Editing an antibody Fv against a CSD domain-containing protein

The target was a CSD (cold-shock domain) containing protein, with this sequence: MASGTVKWFNAEKGFGFIEQDGGGPDVFVHYSEIKGAGYRELHEGEHVTFDIGQGPKGPQAQNITRG

The starting antibody Fv was: VH: EVQLVESGGGLVQPGGSLRLSCAASGFTFSDFHMNWVRQAPGKGLEWVGEILSKSYGSTTHYAESVKGRFTISRDDSKNSLYLQMNSLKTEDTAVYYCARLNPGGGKDDNDDDNKDPWGQGTTVTVSS VL: DIVMTQTPLSLSVTPGQPASISCKSSQSVETDYGYQLLNWVLQKPGQSPQRLIYEASNRDSGVPDRFSGSGSGTDFTLKISRVEAEDVGVYYCMQFEEGRTFGQGTKLEIK

Modelled complex:
């Protein structure tokens, strides 16, 4: 379980990056990994918790929860 | 049930103006980006433009063919999307659809039946 | 602008037989992270368009499993394993890597 702050999210394409708490590389996020009700998108500055898992071309955020 | 209903189409002369409306229901309109797509008679689909959700500042983007002539707006309190068309040309003749066209559509928990809804369209005819 | 080219522009298929539609983009619609920014849309006769496949290969809810999408980068394919009468209409690919652009459409008819 990792946490971080949304660095940016492109709402038109459905992906963005999370800056991890405590350092480390930025982590890719795809809209399909966002949990909860409502349309699946994130906003710059939101705090999130997530797992780091393996995506199609490397590590990405998984099971993303706002908060 | 998710619905999008366009209105305001009609016959207009070249150089004229027309305003289209799209009434939305069955979903939280302010959470979604909205789009206009048109289809000229006997032709394929052409994207006209978008307006992002309220939380993205309702910013707009347009296809090059309409930039400077068309304006998209939304009124979230009325669940309504608008297309103001100015300086109309005969090549703007088309059926105009409103649609969500969001990535993944309605892959939220409440909208399995309407994964990227489109309206039924309203016809705009630009001719002398 | 990204140009989307569909082939064939028209198909006539005997019921129960397969159909295949190609869509090629002038530039890659694949993100650096392997997601394909390409959807498939069907417009049945007299109806509004509806999405069938999102991000190249994912069927929308309620879309029969005889529809499948595949491909990556610039080359995409929609297949119908066994065409049925309700499958008639015009099929469009649409990219959303840069704005949105539809292919010309492929009209599917029953022989």

All structures and outcomes described here were computed, not measured. Binder residues carry H: for the heavy chain or L: for the light chain and are numbered sequentially along each. Target residues have no prefix.

In the starting design, CDR-L1 lay across the target's aromatic strands, with L:Thr31, L:Tyr33 and L:Tyr35 covering Phe15, Phe17, Phe28 and His30. L:Leu37, L:Phe96 and L:Glu97 surrounded the loop residue Lys13, while L:Glu55 hydrogen-bonded to His30 and Tyr31. The heavy chain mostly faced loops, around Ala11 to Lys13 and Tyr39 to His43. This design was the first lead, and each variant was built on and compared with the current lead.

1. The first variant combined H:p.Asp108Gln in CDR-H3 with L:p.Tyr35Ala in CDR-L1. The aspartate had no stable target contact, whereas the tyrosine touched Phe28, His30 and Pro56 and hydrogen-bonded to Gln60. Predicted affinity fell, and the lead stayed. The complex could not be modelled reliably. Loss of the well-connected ring was the likelier cause, although the edits were not separated.

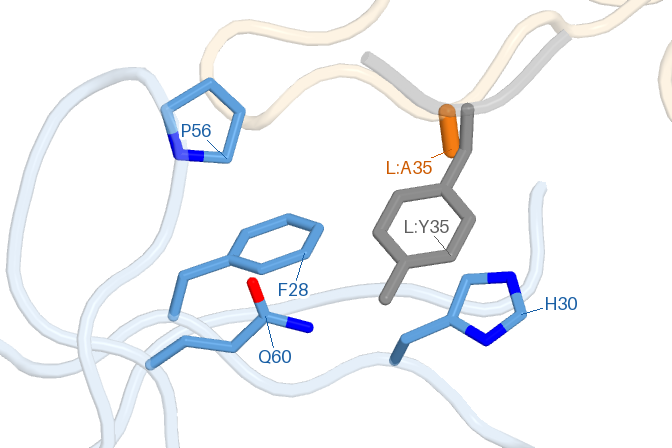
L:p.Tyr35Ala, with the old side chain gray, the new one orange, and target Phe28, His30, Pro56 and Gln60 blue. Only one of the repeated predictions is pictured each time, with dashes for its possible hydrogen bonds; the text goes by what most predictions agree on, which may be fewer bonds.

2. L:p.Tyr33Val replaced the CDR-L1 ring that rested on Phe17 and Phe28. The edit was predicted to impair binding and was dropped. No dependable pose emerged, but a short, branched valine probably could not cover these phenylalanines as a ring did.

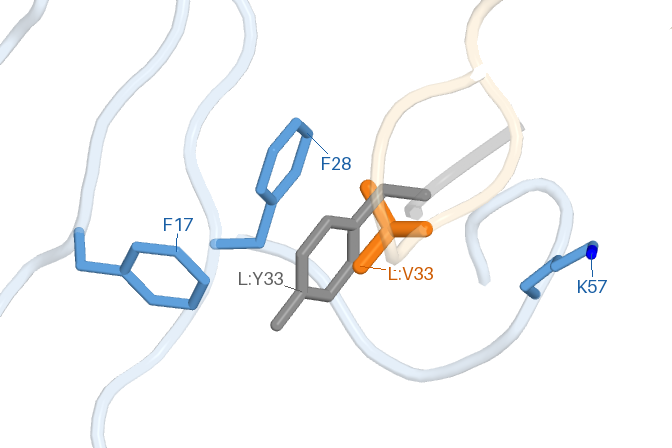
L:p.Tyr33Val beside target Phe17, Phe28 and Lys57.

3. L:p.Thr31Leu and L:p.Asp32Gln changed CDR-L1 neighbours that touched Phe15 and grazed Lys57, respectively. Predicted affinity was essentially unchanged, so neither was kept. L:Leu31 still met Phe15, and L:Gln32 reached Phe17 and Phe28, while L:Tyr33 traded Phe17 for Lys57 and Gly58. The loop seemed to have redistributed its contacts without a net gain.

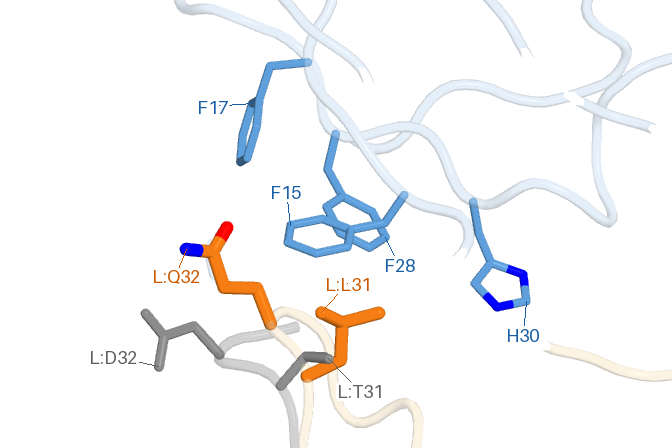
L:p.Thr31Leu and L:p.Asp32Gln with target Phe15, Phe17, Phe28 and His30.

4. L:p.Tyr33Trp put a larger ring at the position facing Phe17 and Phe28. Predicted affinity rose, and this variant became the current lead. The tryptophan kept those partners and added Phe15, suggesting that its broad indole covered the aromatic patch more fully. Elsewhere, H:Asn114 gained hydrogen bonds to the backbone of Gly38 and Arg40, and H:Ser55 lost its packing against His43.

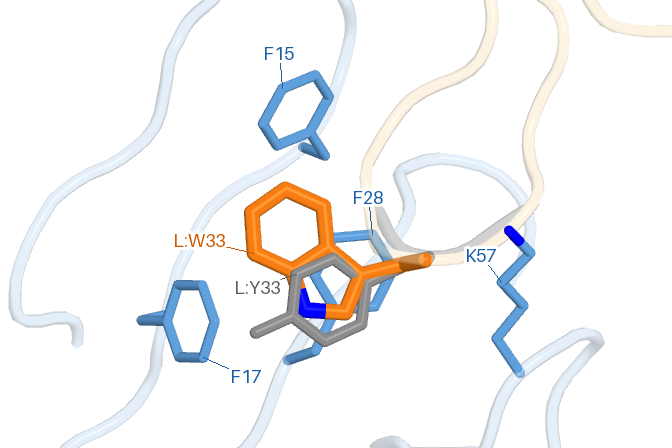
L:p.Tyr33Trp with target Phe15, Phe17, Phe28 and Lys57.

5. H:p.Gly105Lys added a long, charged side chain where CDR-H3 only brushed Tyr31 and Arg40. The variant scored below the current lead and was set aside. The lysine merely skimmed Tyr31 and Ser32. H:Lys107 gained contacts with Ser32 and Glu33, but other loop residues lost theirs with Gly38 and Tyr39, so replacing the flexible glycine may have shifted the loop unfavorably.

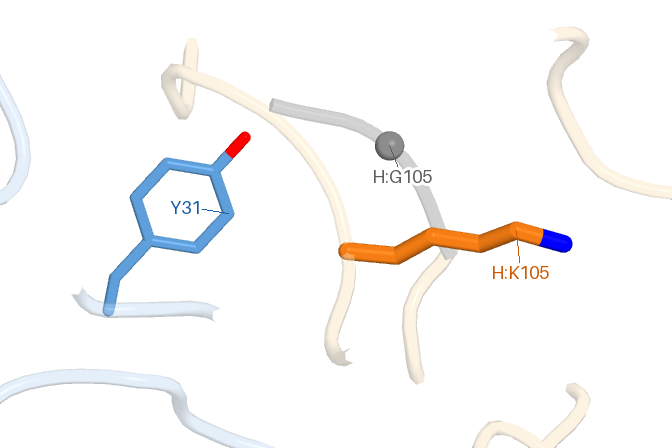
H:p.Gly105Lys near target Tyr31.

6. H:p.His33Pro in CDR-H1 was paired with H:p.Pro103Tyr in CDR-H3. The histidine had touched Ala11 and Tyr39 and hydrogen-bonded to Glu41; the proline had lain against Lys13, Gly14 and Tyr31. The pair was predicted to boost binding, and both were carried forward. H:Pro33 retained only Tyr39. H:Tyr103 kept its predecessor's partners, added Tyr39 and hydrogen-bonded to the Arg40 backbone, while H:Lys107 gained a backbone bond with Ser32. A tyrosine offering both packing and polar contact plausibly helped, though neither edit was tested alone.

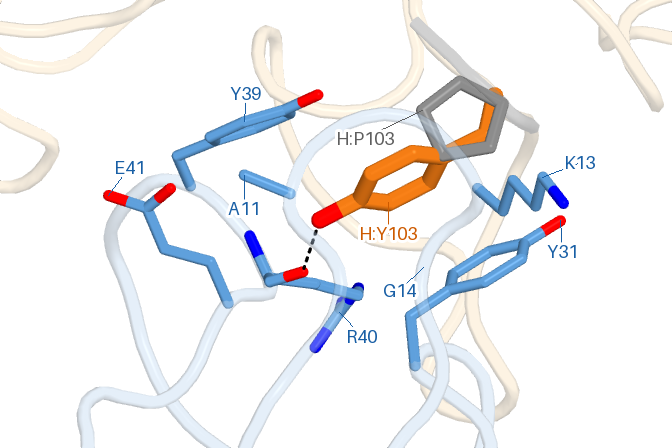
H:p.Pro103Tyr among target Lys13, Gly14, Tyr31, Tyr39 and Arg40.

7. H:p.Lys107Tyr in CDR-H3 came with L:p.Phe96Lys in CDR-L3. H:Lys107 had formed a salt bridge with Glu33 and hydrogen bonds with Ser32 and Asn63, and the phenylalanine had flanked Lys13. Predicted affinity was lower, and the lead stood. H:Tyr107 lay against Gly38 and Tyr39 instead, and L:Lys96 bonded to the Glu12 backbone. Either losing the salt bridge or placing a positive charge near Lys13 could have been costly.

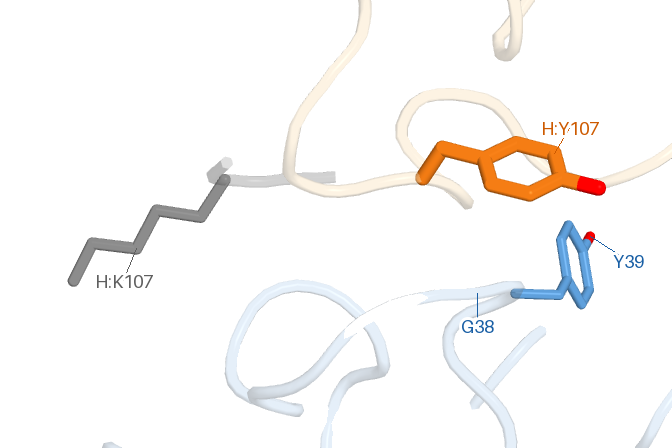
H:p.Lys107Tyr near target Gly38 and Tyr39, with the old binder overlaid on the new pose.

8. H:p.Glu50Arg reversed a CDR-H2 charge close to the similarly negative Glu12, and L:p.Trp33Leu replaced the ring on Phe15, Phe17 and Phe28. The variant scored about level with the current lead and was not adopted. H:Arg50 formed a salt bridge with Glu12, and L:Leu33 touched Phe15, Phe28 and His30, but H:Lys107 lost its polar links. Gains and losses may have cancelled.

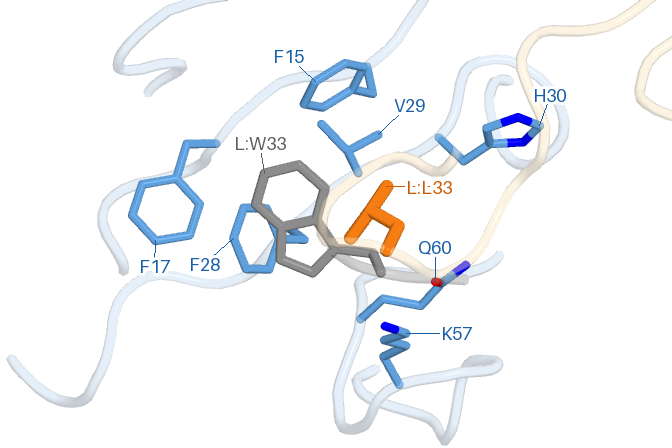
L:p.Trp33Leu with target Phe15, Phe17, Phe28 and His30.

9. H:p.Tyr103Arg and L:p.Tyr35Phe altered two tyrosines. The first had spanned Lys13, Gly14, Tyr31, Tyr39 and the Arg40 backbone; the second had met Phe28, His30, Pro56 and Gln60. Together the edits were predicted to diminish binding, and both were discarded. H:Arg103 hydrogen-bonded to Tyr39 and the backbone of Ala11 and Arg40, but left Lys13 and Gly14. L:Phe35 gained Phe15 but lost Pro56 and, lacking a hydroxyl, the Gln60 bond. The new contacts apparently did not repay these losses.

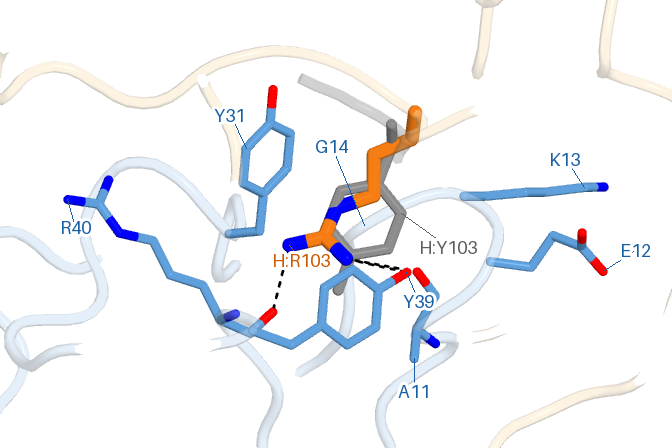
H:p.Tyr103Arg with target Ala11, Lys13, Gly14, Tyr31, Tyr39 and Arg40.

10. L:p.Trp33Tyr restored the original residue where tryptophan covered Phe15, Phe17 and Phe28. Predicted affinity held roughly steady, and tryptophan remained in the lead. The tyrosine gave up Phe15, while H:Tyr103 picked up Ala11. Tryptophan's earlier advantage thus appeared to depend on the surrounding sequence, which now included two heavy-chain edits.

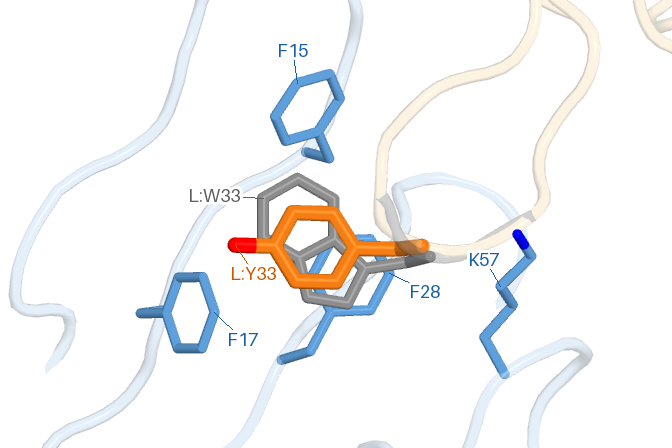
L:p.Trp33Tyr with target Phe15, Phe17, Phe28 and Lys57.

11. H:p.Gly105Phe and H:p.Lys107Glu both lay in CDR-H3, where the glycine grazed Tyr31 and Ser32 and the lysine engaged Ser32, Glu33 and Asn63. Predicted affinity fell, leaving the lead unchanged. H:Phe105 made only glancing contact with Tyr31, as did H:Glu107 with Arg40. Reversing the charge probably drove that position away from Glu33, and the added ring offered little in return.

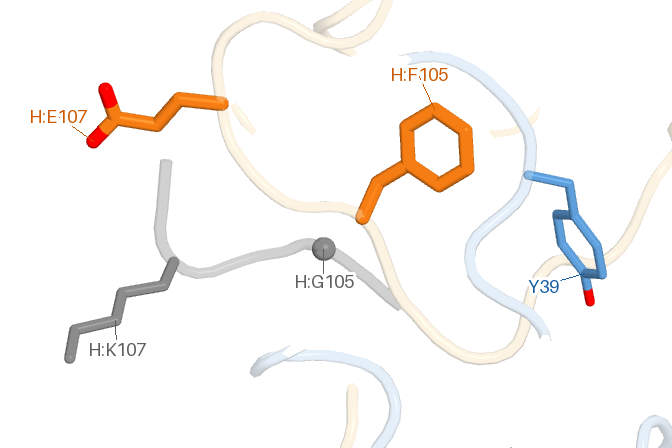
H:p.Gly105Phe and H:p.Lys107Glu with target Tyr39, the old binder overlaid on the new pose.

12. L:p.Trp33Gln and L:p.Phe96Asp put polar side chains in place of the rings on the phenylalanine patch and on Lys13, respectively. Predicted affinity was far lower, and the variant was rejected. Its pose was too uncertain to assign contacts. Removing aromatic packing at two light-chain sites at once was a plausible cause.

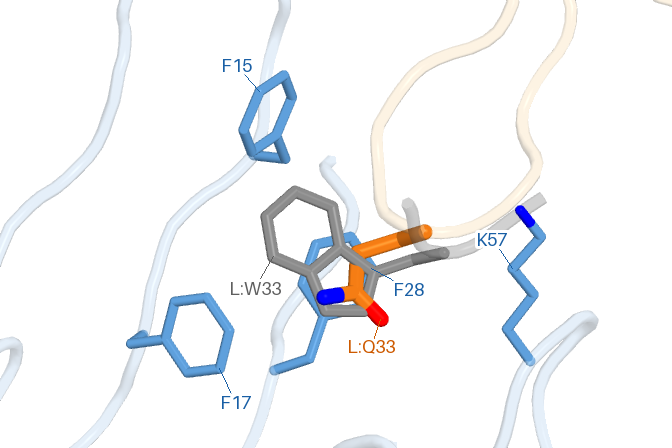
L:p.Trp33Gln with target Phe15, Phe17, Phe28 and Lys57.

13. H:p.Gly104Arg in CDR-H3 accompanied L:p.Glu55Tyr in CDR-L2. The glycine had lightly touched Tyr31, and the glutamate had hydrogen-bonded to His30 and Tyr31. This variant scored far below the current lead and was not kept. H:Arg104 reached Tyr31, Tyr39 and the Arg40 backbone, while L:Tyr55 met His30, Tyr31 and the Lys13 backbone. The glutamate's bond to Tyr31 and the polar links of H:Lys107 disappeared. The contacts alone did not explain so large a drop, though two bulky residues may have crowded Tyr31.

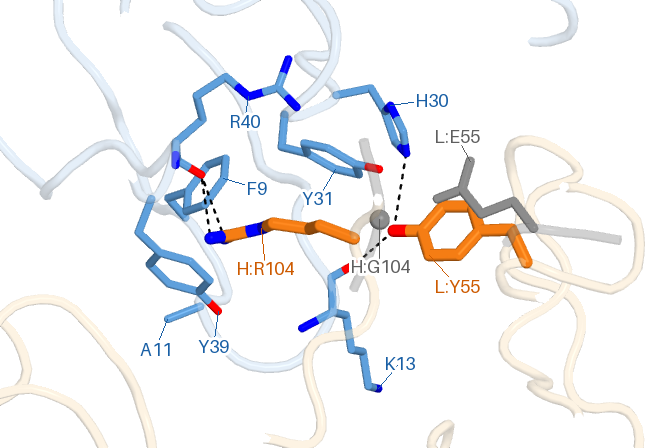
H:p.Gly104Arg and L:p.Glu55Tyr around target Lys13, His30, Tyr31, Tyr39 and Arg40.

14. H:p.Tyr56Arg changed a CDR-H2 residue touching Ala11, His43 and the Leu42 backbone, and L:p.Glu55Ile replaced the partner of His30 and Tyr31. The combination was predicted to impair binding, so the lead stayed. H:Arg56 formed a salt bridge with Glu41, but L:Ile55 scarcely reached the target. Losing the glutamate's hydrogen bonds, which an isoleucine side chain cannot make, may have outweighed the new charge pair.

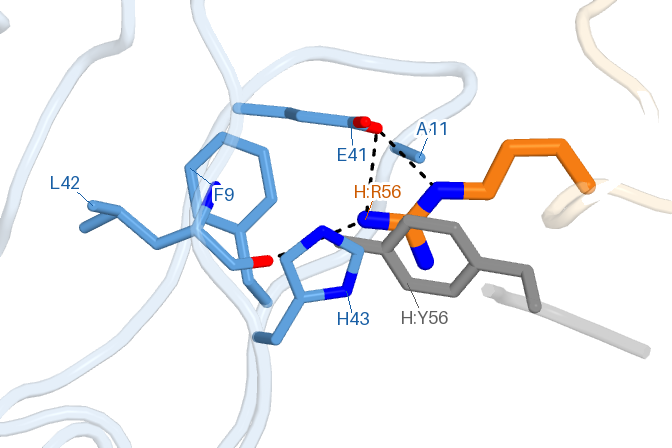
H:p.Tyr56Arg with target Phe9, Ala11, Glu41, Leu42 and His43.

15. H:p.Asp113Pro in CDR-H3 was combined with L:p.Leu37Val in CDR-L1. The aspartate had hydrogen-bonded to the Gly38 backbone, and the leucine had leaned on Lys13. Predicted affinity was lower, and neither edit was retained. Neither new residue kept a stable target contact, presumably because proline lacked the polar group and valine the reach.

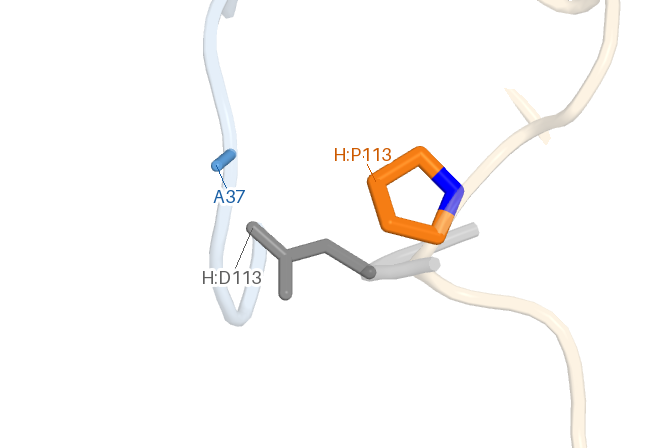
H:p.Asp113Pro near target Ala37, with the old binder overlaid on the new pose.

16. H:p.Tyr56Arg was next paired with H:p.Asn114Asp in CDR-H3. The tyrosine had contacted Ala11, Leu42 and His43, and the asparagine had hydrogen-bonded to Arg40. Predicted affinity was higher, making this variant the current lead. H:Arg56 kept those contacts, bonded to the Phe9 backbone and formed a salt bridge with Glu41, while H:Asp114 formed one with Arg40. Matching these adjacent, opposite target charges likely produced the gain.

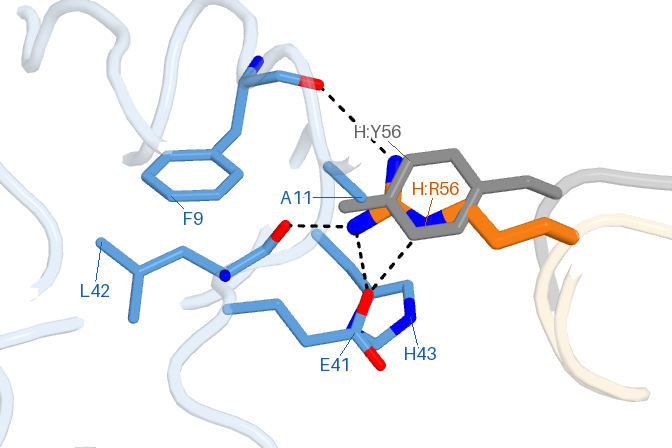
H:p.Tyr56Arg beside target Phe9, Ala11, Glu41, Leu42 and His43.

17. H:p.Arg56Tyr reverted only the arginine, which paired with Glu41 and contacted Phe9, Ala11, Leu42 and His43. The reversion was predicted to diminish binding, so arginine stayed. Tyrosine reached the same residues and preserved the backbone hydrogen bonds, but could form no salt bridge. This isolated a benefit of H:Arg56 and pointed to its charge as the reason.

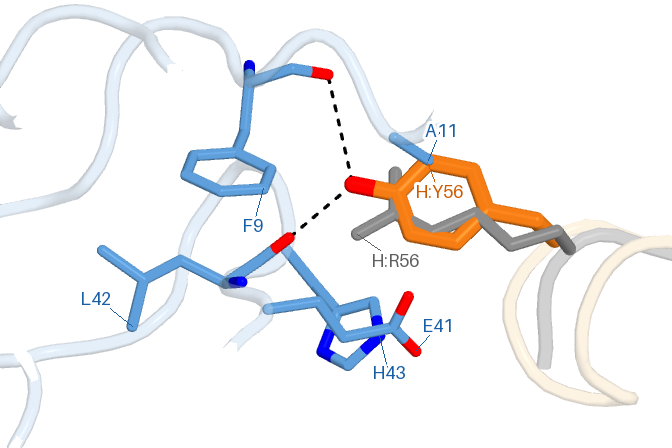
H:p.Arg56Tyr with target Phe9, Ala11, Glu41, Leu42 and His43.

The best design overall was variant 16, carrying L:p.Tyr33Trp, H:p.His33Pro, H:p.Tyr56Arg, H:p.Pro103Tyr and H:p.Asn114Asp. Its predicted affinity was far higher than that of the starting design, and its interface was modelled with confidence.

Its sequence was: VH: EVQLVESGGGLVQPGGSLRLSCAASGFTFSDFPMNWVRQAPGKGLEWVGEILSKSRGSTTHYAESVKGRFTISRDDSKNSLYLQMNSLKTEDTAVYYCARLNYGGGKDDNDDDDKDPWGQGTTVTVSS VL: DIVMTQTPLSLSVTPGQPASISCKSSQSVETDWGYQLLNWVLQKPGQSPQRLIYEASNRDSGVPDRFSGSGSGTDFTLKISRVEAEDVGVYYCMQFEEGRTFGQGTKLEIK

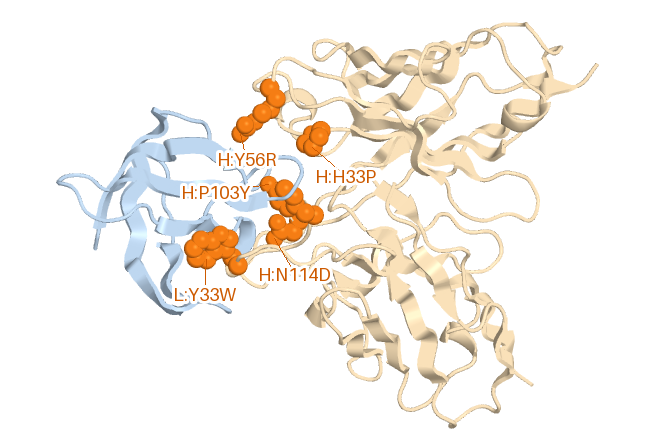
The final complex, with the target pale blue, the binder pale orange and side chains that differ from the start as orange spheres.

On the light chain, the predictions favored aromatic cover for the target's exposed rings: tryptophan or tyrosine at L:33, and at L:35 a tyrosine that could also bond to Gln60. Leucine at L:33 was tolerated alongside another edit, whereas valine alone was not. They also favored keeping L:Glu55 as a hydrogen-bond partner for His30 and Tyr31, and the nonpolar L:Leu37 and L:Phe96 against Lys13.

On the heavy chain, they favored tyrosine at H:103, against Tyr31 and Tyr39, and complementary charges: H:Arg56 for Glu41, H:Asp114 for Arg40 and H:Lys107 for Glu33. Of these, only H:Arg56 was tested in isolation. The changes to avoid, going by the predictions, were bulky replacements for H:Gly104 and H:Gly105, small or polar substitutes for the light-chain rings, and edits that gave up established hydrogen bonds or salt bridges.